# Changing a minibinder against a coquí frog immunoglobulin domain-containing protein

The target is an immunoglobulin domain-containing protein from Eleutherodactylus coqui, possibly just one domain of it.

Target sequence: MKNLKGWSPVRASVAFFTLCLIHQVHQNKGIILLVQEPIINATVTQNVLLSVDYTSNGTPSIQWQYMSSWKSQCIIEWKVNSYVNISASYAGRVHKFENGSIQLQNVEVRDTGFYMITVSDDFGSTKQSTIILNVHGRNSLLLSCRFLPLGLSCHRFFS

Starting binder sequence: DEIEEALRKAREAIENGEDYFEIMKMLVIILNMVKKSGSEEDKERLYQVAKTFYDAVMNGEFNDQ

This is the structural model for those sequences.
């Protein structure tokens, strides 16, 4: 007998991710969007540049979304000389750049996931790309160090 | 040939009911390979694998999350 939970957050998130991926396979060619480093490894507390570069006509809008198997969420969206909207959960943690890049500050293991940029021009064209961010930490050992009197030795394992 | 091997591994992962996040990572890696140097046939193969994953997720759970 199946459990009827309505839209599971996991099912919804994975379905959305998969549809976005399928869209990226068949994208229009009106916008050029380059990602040189599509897989990024970082350590907790680092600031991470999600680096892109784009070329388009007019004044495009830029949107970044976070996706994992259990949620998807807007990070930031903007249009030059028009608006900037930052999701409340990323306020103070994200900085945008003119080339479409963002810097995500003070990353945690929970920031691990997929970061999708969408560039939309004034002529109806869109282009999307996805960066994988893996955030690694000493969280089990660091947590042990913070709760143990002898925690001074923990940084030798990670430094 | 790298793309075909990666697609095969992704199909196996889906068939074996591996973790969703790991399958999603495989699909993004293949997408980037296909965007860089993939043929139209490689795009179609990726579409079919992604559709298989989507259908598996929508029609039934193969992982407990």
């Amino acid at each position: 007998m199946k459990n009827l939970k309505g839209w599971s957050p996991v099912r919804a998130s994975v379905a959305f991710f998969t549809l976005c991926l399928i869209h990226q396979v068949h994208q229009n060619k009106g916008i050029i969007l380059l990602v040189q480093e599509p897989i990024i490894n970082a350590t907790v507390t680092q600031n991470v540049l999600l680096s892109v570069d784009y070329t388009s006509n007019g004044t495009p809008s830029i949107q970044w979304q976070y996706m994992s198997s259990w949620k998807s969420q807007c990070i930031i969206e903007w249009k030059v000389n028009s608006y900037v909207n930052i999701s409340a959960s990323y306020a103070g943690r994200v900085h945008k750049f003119e080339n479409g890049s963002i810097q995500l500050q003070n990353v945690e293991v929970r920031d691990t996931g997929f970061y999708m940029i969408t560039v939309s021009d004034d002529f109806g064209s869109t282009k999307q790309s996805t960066i994988i961010l893996n955030v690694h930490g000493r969280n089990s050992l660091l947590l042990s160090c913070r709760f143990l009197p002898l925690g001074l030795s923990c940084h030798r394992f990670f430094s | 040939d790298e793309i075909e091997e990666a697609l095969r591994k992704a199909r196996e992962a889906i068939e074996n009911g591996e973790d969703y996040f790991e399958i999603m990572k495989m699909l993004v890696i293949i997408l980037n390979m296909v965007k860089k140097s993939g043929s139209e046939e490689d795009k179609e193969r990726l579409y079919q694998v992604a559709k298989t994953f989507y259908d598996a997720v929508m029609n039934g759970e193969f992982n407990d999350q």

Every structure and every effect on binding described here comes from computation rather than measurement.

## Phenylalanine 53 to isoleucine

Q: In the binder's third helix, Phe53 rests against the target's Val14 and Thr18. Is changing phenylalanine 53 to isoleucine predicted to make the binder stickier?

A: No, less sticky, and the model cannot place the mutant reliably. A smaller, branched side chain may cover this stretch of target helix less well than the ring. The starting binder remains the working design.

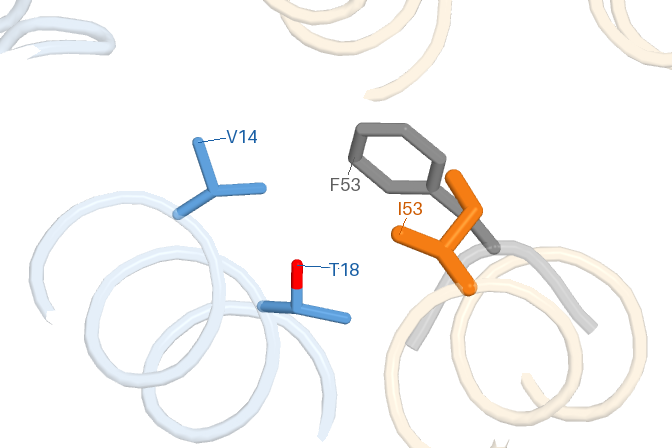
Phenylalanine 53 to isoleucine, overlaid on the earlier pose, with the old side chain gray, the new one orange and target Val14 and Thr18 blue. Each close-up shows one of several predicted models, with close polar atoms joined by dashes; the discussion ignores those that don't recur across predictions.

## Methionine 24 to tyrosine, leucine 46 to isoleucine, valine 57 to phenylalanine

Q: Binder Met24, in helix 2, touches target Val14, Phe17, Ser68, Ser69 and Phe114. In helix 3, Leu46 meets target Val25, while Val57 contacts Arg11 and Val14. Can you tell whether these changes damage the modelled interface?

A: Yes, binding likely suffers, and no dependable pose emerges. Two new rings may crowd the contact surface, though no single change can be blamed. All are dropped.

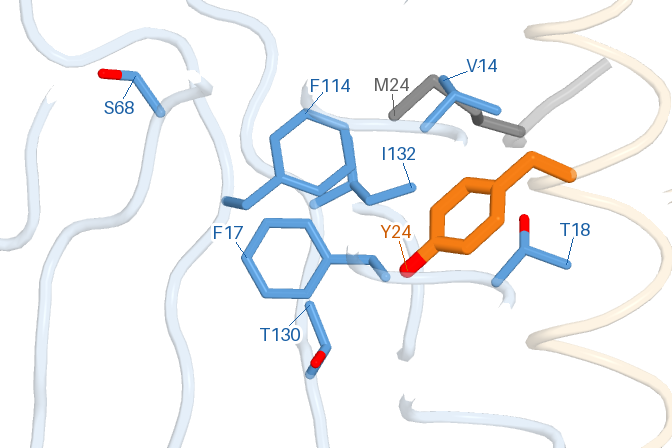
Methionine 24 to tyrosine, with target residues including Val14, Phe17 and Phe114.

## Tyrosine 20 to proline, alanine 56 to lysine, phenylalanine 62 to alanine

Q: Binder Tyr20, in helix 2, lies against target Val10 and Val14. Ala56 in helix 3 and Phe62 in a loop have no lasting target partners. True or false: with these changes, predicted binding falls below the working design's.

A: True, it is expected to bind less well, and its placement is uncertain. Proline could disturb the helix, or losing Phe62 could loosen the fold. The working design stays.

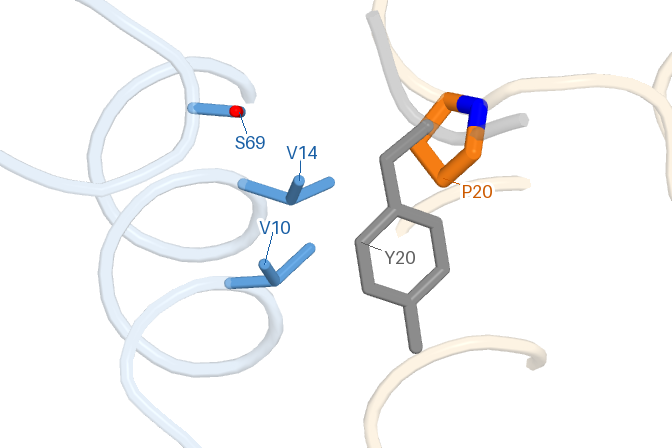
Tyrosine 20 to proline, with target Val10, Val14 and Ser69.

## Leucine 27 to arginine, valine 28 to alanine, tyrosine 47 to phenylalanine

Q: In binder helix 2, Leu27 grazes target Leu21, and Val28 nestles among Phe17, Phe114, Thr130 and Ile132. Binder Tyr47, in helix 3, touches target Ile22. Do these changes make the modelled binder stickier?

A: No, less sticky by prediction, with no trustworthy pose. Alanine may underfill a greasy pocket, and arginine brings charge beside it, but their effects cannot be separated. None is kept.

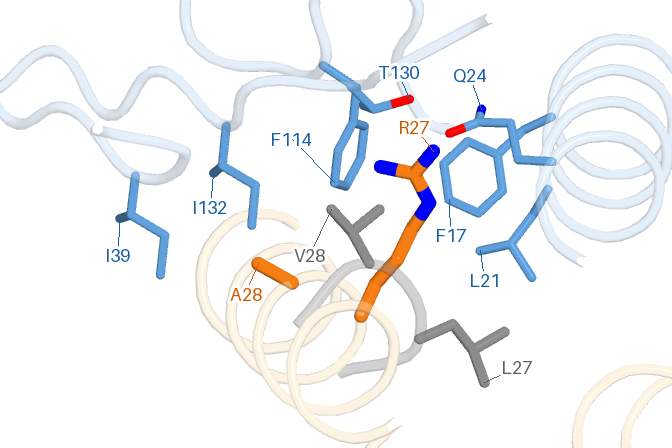
Valine 28 to alanine and leucine 27 to arginine, overlaid on the earlier pose near target Phe17, Leu21, Phe114 and Ile132.

## Valine 28 to phenylalanine

Q: Binder Val28 still sits among target Phe17, Phe114, Thr130 and Ile132. Would you expect changing valine 28 to phenylalanine to damage the interface?

A: Yes, predicted binding suffers, and the model finds no convincing arrangement. Phenylalanine is suitably nonpolar but probably too large for the space. Valine stays.

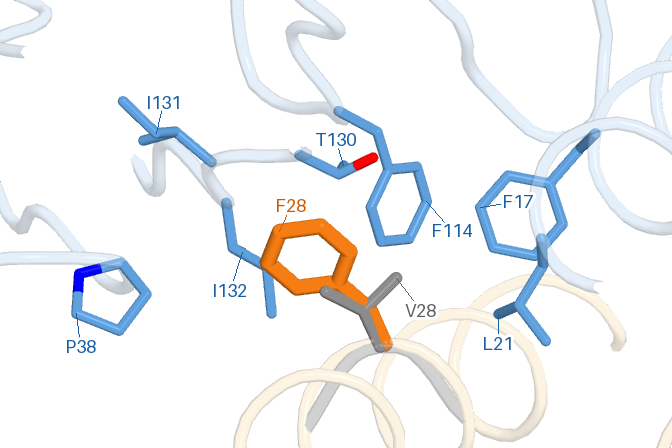
Valine 28 to phenylalanine, overlaid on the earlier pose among target Phe17, Leu21, Phe114, Thr130 and Ile132.

## Alanine 50 to leucine

Q: Binder Ala50, in helix 3, touches only target Ile22. True or false: with alanine 50 changed to leucine, the binder is no longer predicted to bind as well.

A: False; it is predicted to bind better. Leu50 reaches target Leu21 as well as Ile22, while binder Val28 gains Leu21 and Val57 gains Ala15. The longer nonpolar side chain seems to fill room that alanine leaves empty. This mutant becomes the working design.

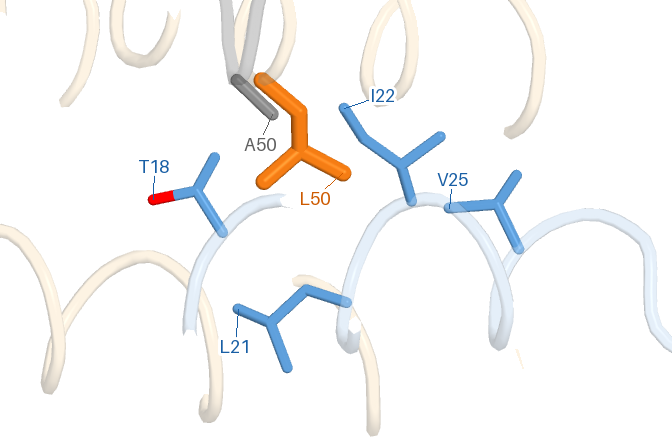
Alanine 50 to leucine, facing target Thr18, Leu21, Ile22 and Val25.

## Phenylalanine 21 to tyrosine, methionine 24 to glutamine, lysine 43 to serine

Q: In binder helix 2, Phe21 covers target Thr112, Gly113 and Phe114, and Met24 meets Val14, Phe17, Ser69 and Phe114. Binder Lys43, in helix 3, leans on target Val25. Is this mutant predicted to be stickier?

A: No, about equally sticky. Tyr21 retains only Phe114, and Ser43 hardly reaches Val25. Gln24 keeps methionine's partners, now hydrogen bonding to Ser69, and binder Asn32 bonds to the target's Thr130 backbone. Polar gains may offset lost packing. The working design is unchanged.

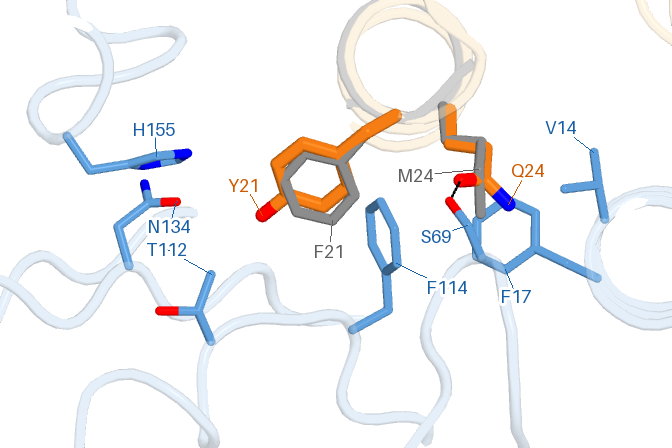
Methionine 24 to glutamine and phenylalanine 21 to tyrosine, with target residues including Phe17, Ser69 and Phe114.

## Aspartate 64 to phenylalanine

Q: Asp64, in the binder's terminal loop, forms a salt bridge with target Arg11. Can you say whether changing aspartate 64 to phenylalanine harms the modelled interface?

A: No, binding likely holds. Phe64 lies against target Val10, Arg11 and Val14, but the salt bridge goes, as does binder Val57's backbone hydrogen bond to Arg11. It looks like an even trade, and aspartate stays.

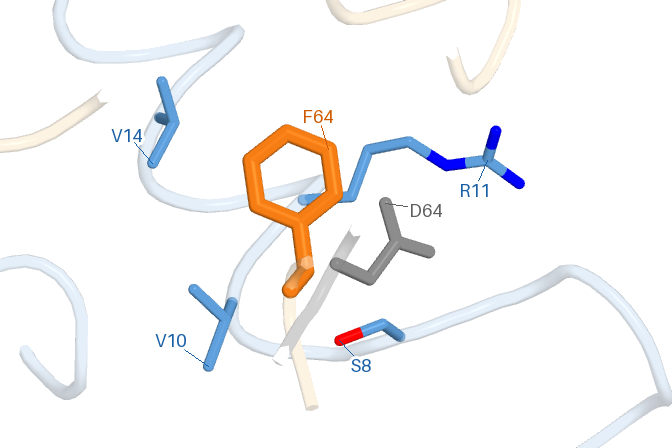
Aspartate 64 to phenylalanine, with target Ser8, Val10, Arg11 and Val14.

## Valine 28 to phenylalanine, alongside Leu50

Q: With Leu50 present, binder Val28 touches target Leu21 besides Phe17, Phe114, Thr130 and Ile132. True or false: changing valine 28 to phenylalanine now lowers predicted binding.

A: True, it is predicted to bind far less well, again without a reliable pose. Getting the same direction in both backgrounds suggests that this pocket has no room for a ring. The change is discarded.

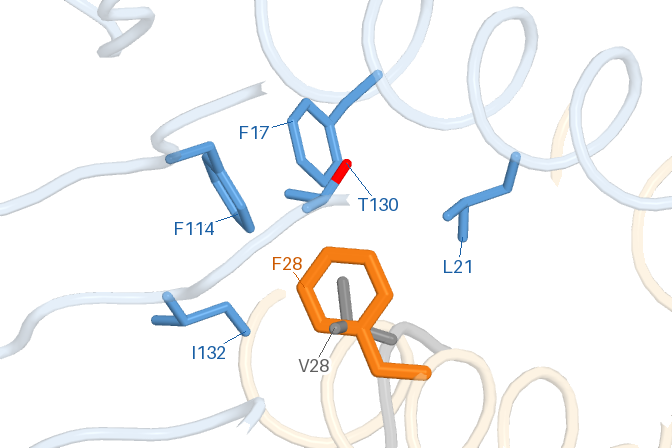
Valine 28 to phenylalanine, amid target Phe17, Leu21, Phe114, Thr130 and Ile132.

## Lysine 51 to arginine

Q: Binder Lys51, in helix 3, just brushes target Ile22. Does changing lysine 51 to arginine make the modelled binder stickier?

A: No, it is predicted to be about equally sticky. Arginine keeps the positive charge and the same glancing contact, so the target probably sees little difference. Lysine remains.

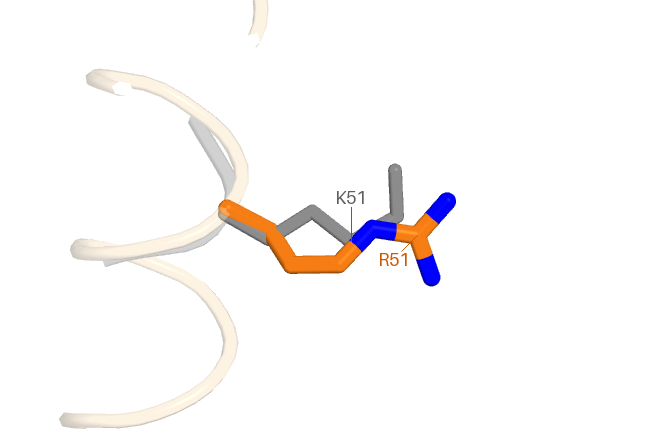
Lysine 51 to arginine, with no target residue near enough to draw.

## Asparagine 32 to histidine

Q: Binder Asn32, in helix 2, lightly touches target Pro38 and Thr130. Would you expect changing asparagine 32 to histidine to damage the interface?

A: No, it likely benefits binding. His32 settles against target Val35 and Pro38 and hydrogen bonds to the Thr130 backbone. Binder Leu50 also gains target Thr18, although binder Lys35 loses its hydrogen bonds to Gln24 and Ser129. A polar ring that both packs and bonds appears to suit this spot. The mutant is the new working design.

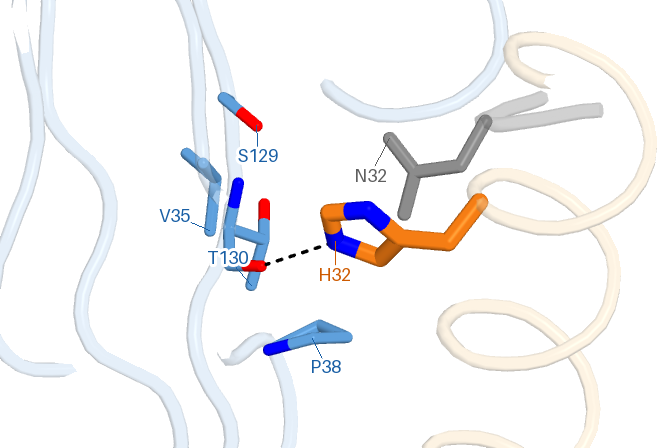
Asparagine 32 to histidine, beside target Val35, Pro38, Ser129 and Thr130.

## Tyrosine 20 to lysine, lysine 35 to serine, tyrosine 47 to leucine

Q: Binder Tyr20 touches target Val10 and Val14, and Tyr47 touches Ile22. Binder Lys35, in helix 2, rests on target Gln24 and hydrogen bonds to the Gln128 backbone. True or false: with these changes, predicted binding no longer matches the working design's.

A: False, if that means a loss; it is predicted to bind better. Lys20 keeps only Val14 and Ser35 has no steady partner, but Leu47 spans Ile22 and Val25, and binder Lys43 gains target His26. Closer packing along the target helix may explain the gain, though no change is tested alone. All three enter the working design.

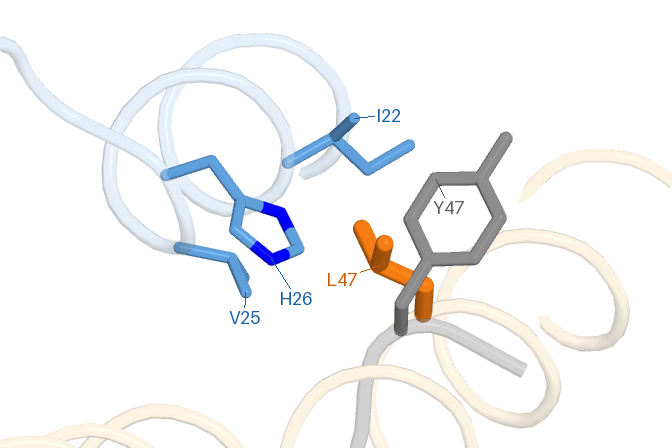
Tyrosine 47 to leucine, with target Ile22, Val25 and His26.

## Valine 28 to threonine, lysine 43 to glutamate, valine 57 to tyrosine

Q: Binder Val28 fills its pocket, and Val57 contacts target Arg11 and Val14. Binder Lys43 touches target Val25 and His26, close to the similarly charged Lys29. Are these changes predicted to make the binder stickier?

A: No, much less sticky. Thr28 keeps Thr130 and Ile132 but loses Phe17, Leu21 and Phe114. Glu43 removes the like-charge pairing yet loses His26, and Tyr57 lacks the backbone hydrogen bond to Arg11. A hydroxyl in the greasy pocket is one plausible cause among several. None is carried forward.

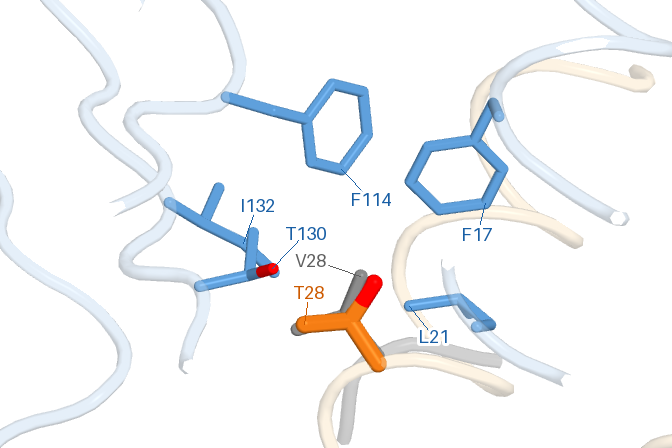
Valine 28 to threonine, with target Phe17, Leu21, Phe114, Thr130 and Ile132.

## Arginine 45 to lysine

Q: Binder Arg45, in helix 3, makes no persistent contact with the target. Can you tell whether changing arginine 45 to lysine damages the modelled interface?

A: No, binding likely holds. Lysine finds no partner either and preserves the charge, which probably explains the indifference. The working design keeps arginine.

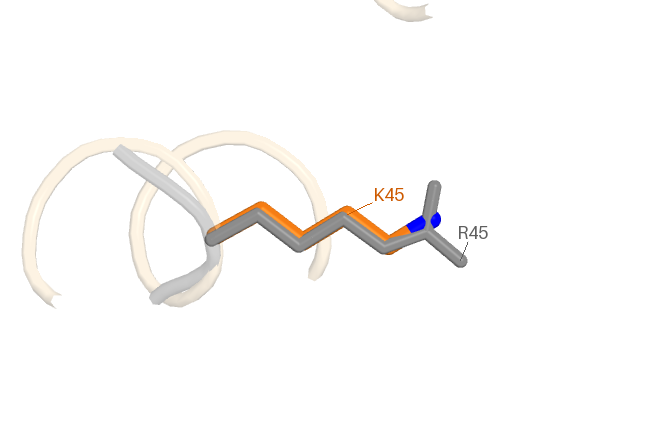
Arginine 45 to lysine, with no target residue within drawing range.

## Histidine 32 to glutamine

Q: Binder His32 lies against target Val35 and Pro38 and bonds to the Thr130 backbone. True or false: changing histidine 32 to glutamine leaves predicted binding below the working design's.

A: True, it is expected to bind far less well. Gln32 preserves the hydrogen bond and the Pro38 contact but loses Val35, while binder Lys43 loses target His26. Histidine outperforms both asparagine and glutamine, so its ring probably contributes packing that an amide cannot. It stays.

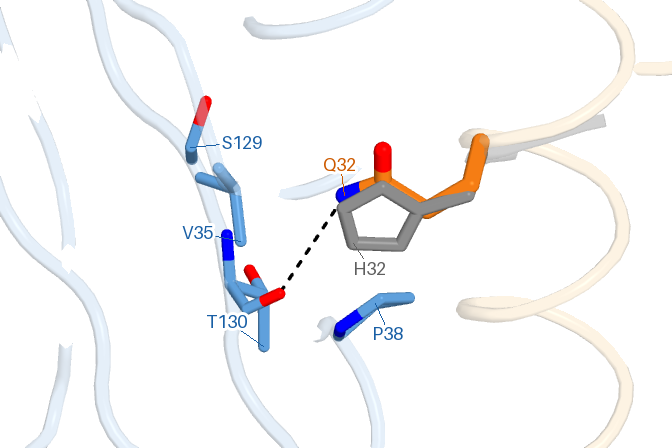
Histidine 32 to glutamine, near target Val35, Pro38, Ser129 and Thr130.

## Methionine 24 to tyrosine, valine 28 to alanine, aspartate 64 to alanine

Q: Binder Met24 and Val28 share target Phe17 and Phe114, and binder Asp64 now hydrogen bonds to target Ser8. Do these changes make the modelled binder stickier?

A: No, far less sticky by prediction, with no credible pose. Tyr24 may crowd the shared patch while Ala28 underfills it. Each also appears in an earlier weaker mutant, but never alone, so blame remains uncertain. All are set aside.

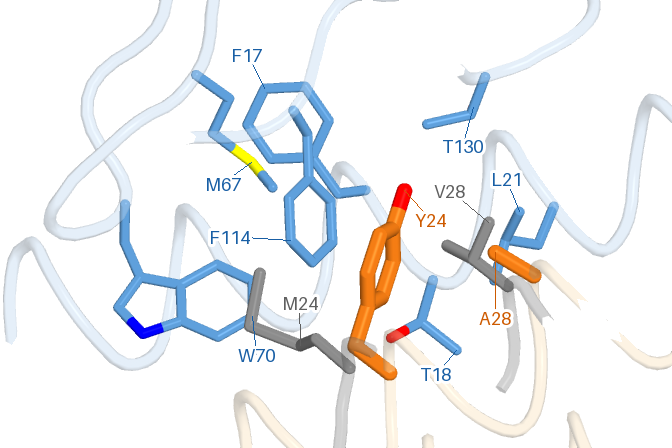
Methionine 24 to tyrosine and valine 28 to alanine, with target residues including Phe17, Leu21 and Phe114.

## Alanine 6 to lysine, glutamate 22 to proline, leucine 50 to lysine

Q: Binder Ala6 in helix 1 and Glu22 in helix 2 have no steady target contacts, while Leu50 covers target Thr18, Leu21 and Ile22. Would you expect these changes to harm the interface?

A: Yes, binding likely suffers greatly, and the model cannot settle on a pose. Lys50 would put charge against a largely nonpolar surface, and Pro22 could distort helix 2. Either might suffice. The working design stands.

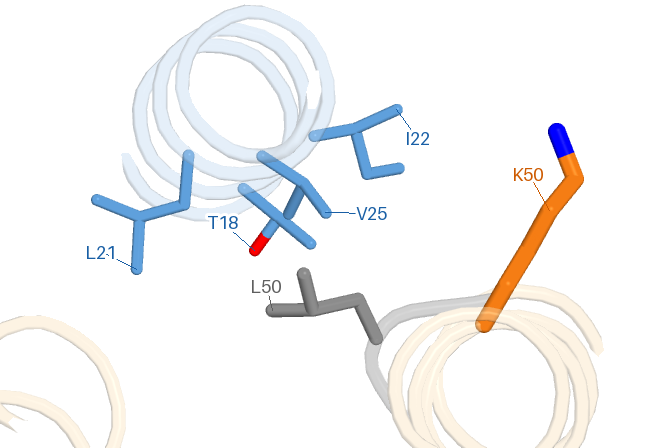
Leucine 50 to lysine, overlaid on the earlier pose beside target Thr18, Leu21, Ile22 and Val25.

## Lysine 36 to glutamate

Q: Binder Lys36, in helix 2, has no regular partner on the target. True or false: changing lysine 36 to glutamate weakens predicted binding.

A: False; it is predicted to bind about as well. Glu36 also stays clear of the target, so reversing this charge seems to matter little. Binder Lys20 loses target Val14 without evident cost. Lys36 is retained.

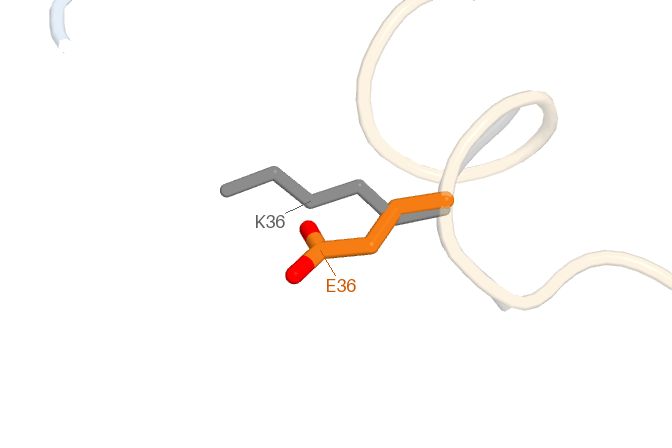
Lysine 36 to glutamate, with no target residue close enough to show.

## Leucine 47 to lysine

Q: Binder Leu47 bridges target Ile22 and Val25. Is changing leucine 47 to lysine predicted to make the binder stickier?

A: No, much less sticky. Lys47 keeps Ile22 but exchanges Val25 for His26. Farther away, binder Phe21 shifts from target Thr112 and Gly113 toward Val10, Val14 and Ser68. A charged tip probably suits this nonpolar site less than leucine or tyrosine does, and may disturb the wider fit. Leucine stays.

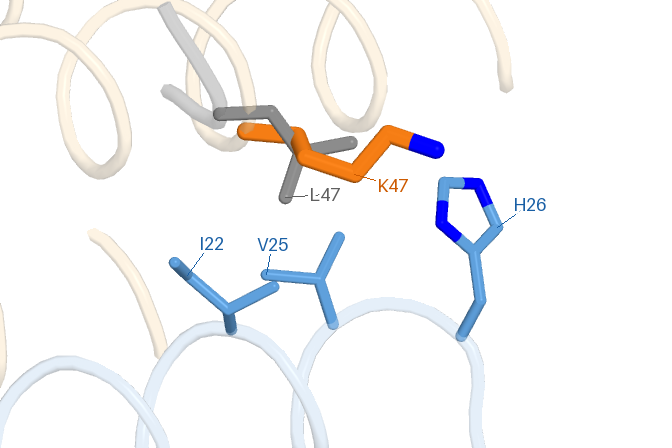
Leucine 47 to lysine, with target Ile22, Val25 and His26.

## The resulting design and the target's preferences

The best design overall carries Lys20, His32, Ser35, Leu47 and Leu50. It is predicted to bind far better than the starting binder, with a confidently modelled interface.

Final binder sequence: DEIEEALRKAREAIENGEDKFEIMKMLVIILHMVSKSGSEEDKERLLQVLKTFYDAVMNGEFNDQ

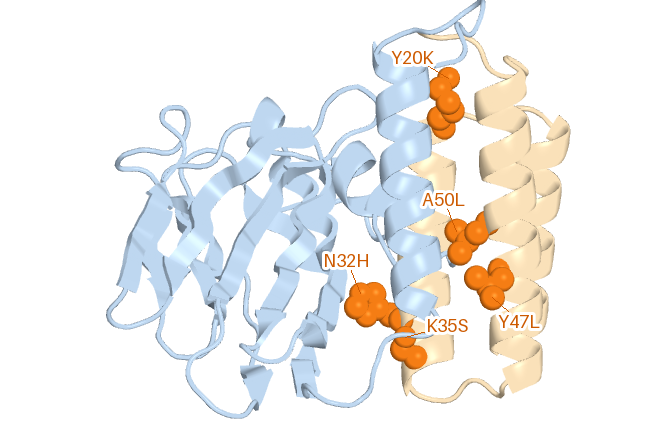
The final complex, with the target pale blue, the binder pale orange and side chains that differ from the start as orange spheres.

The predictions favor a largely nonpolar face built from two binder helices. Helix 3 follows the target helix from Arg11 to Val25. It does best with leucines at 47 and 50, around target Ile22, and a ring at 53 over Val14 and Thr18. Binder Leu46, Tyr54 and Val57 extend that surface, though none is tested alone.

On helix 2, the predictions favor a compact valine at 28, between target Phe17, Leu21, Phe114 and Ile132, with Phe21 and Met24 also covering Phe114. Position 32 prefers histidine, which reaches target Val35 and Pro38 while bonding to the Thr130 backbone. Binder positions 36, 45, 51 and 64 tolerate the replacements tried.

The changes most clearly predicted to weaken binding are phenylalanine at 28, glutamine at 32, lysine at 47 and isoleucine at 53. Combined mutants also caution, less firmly, against tyrosine at 24, alanine or threonine at 28, charge at 50 and proline in helix 2.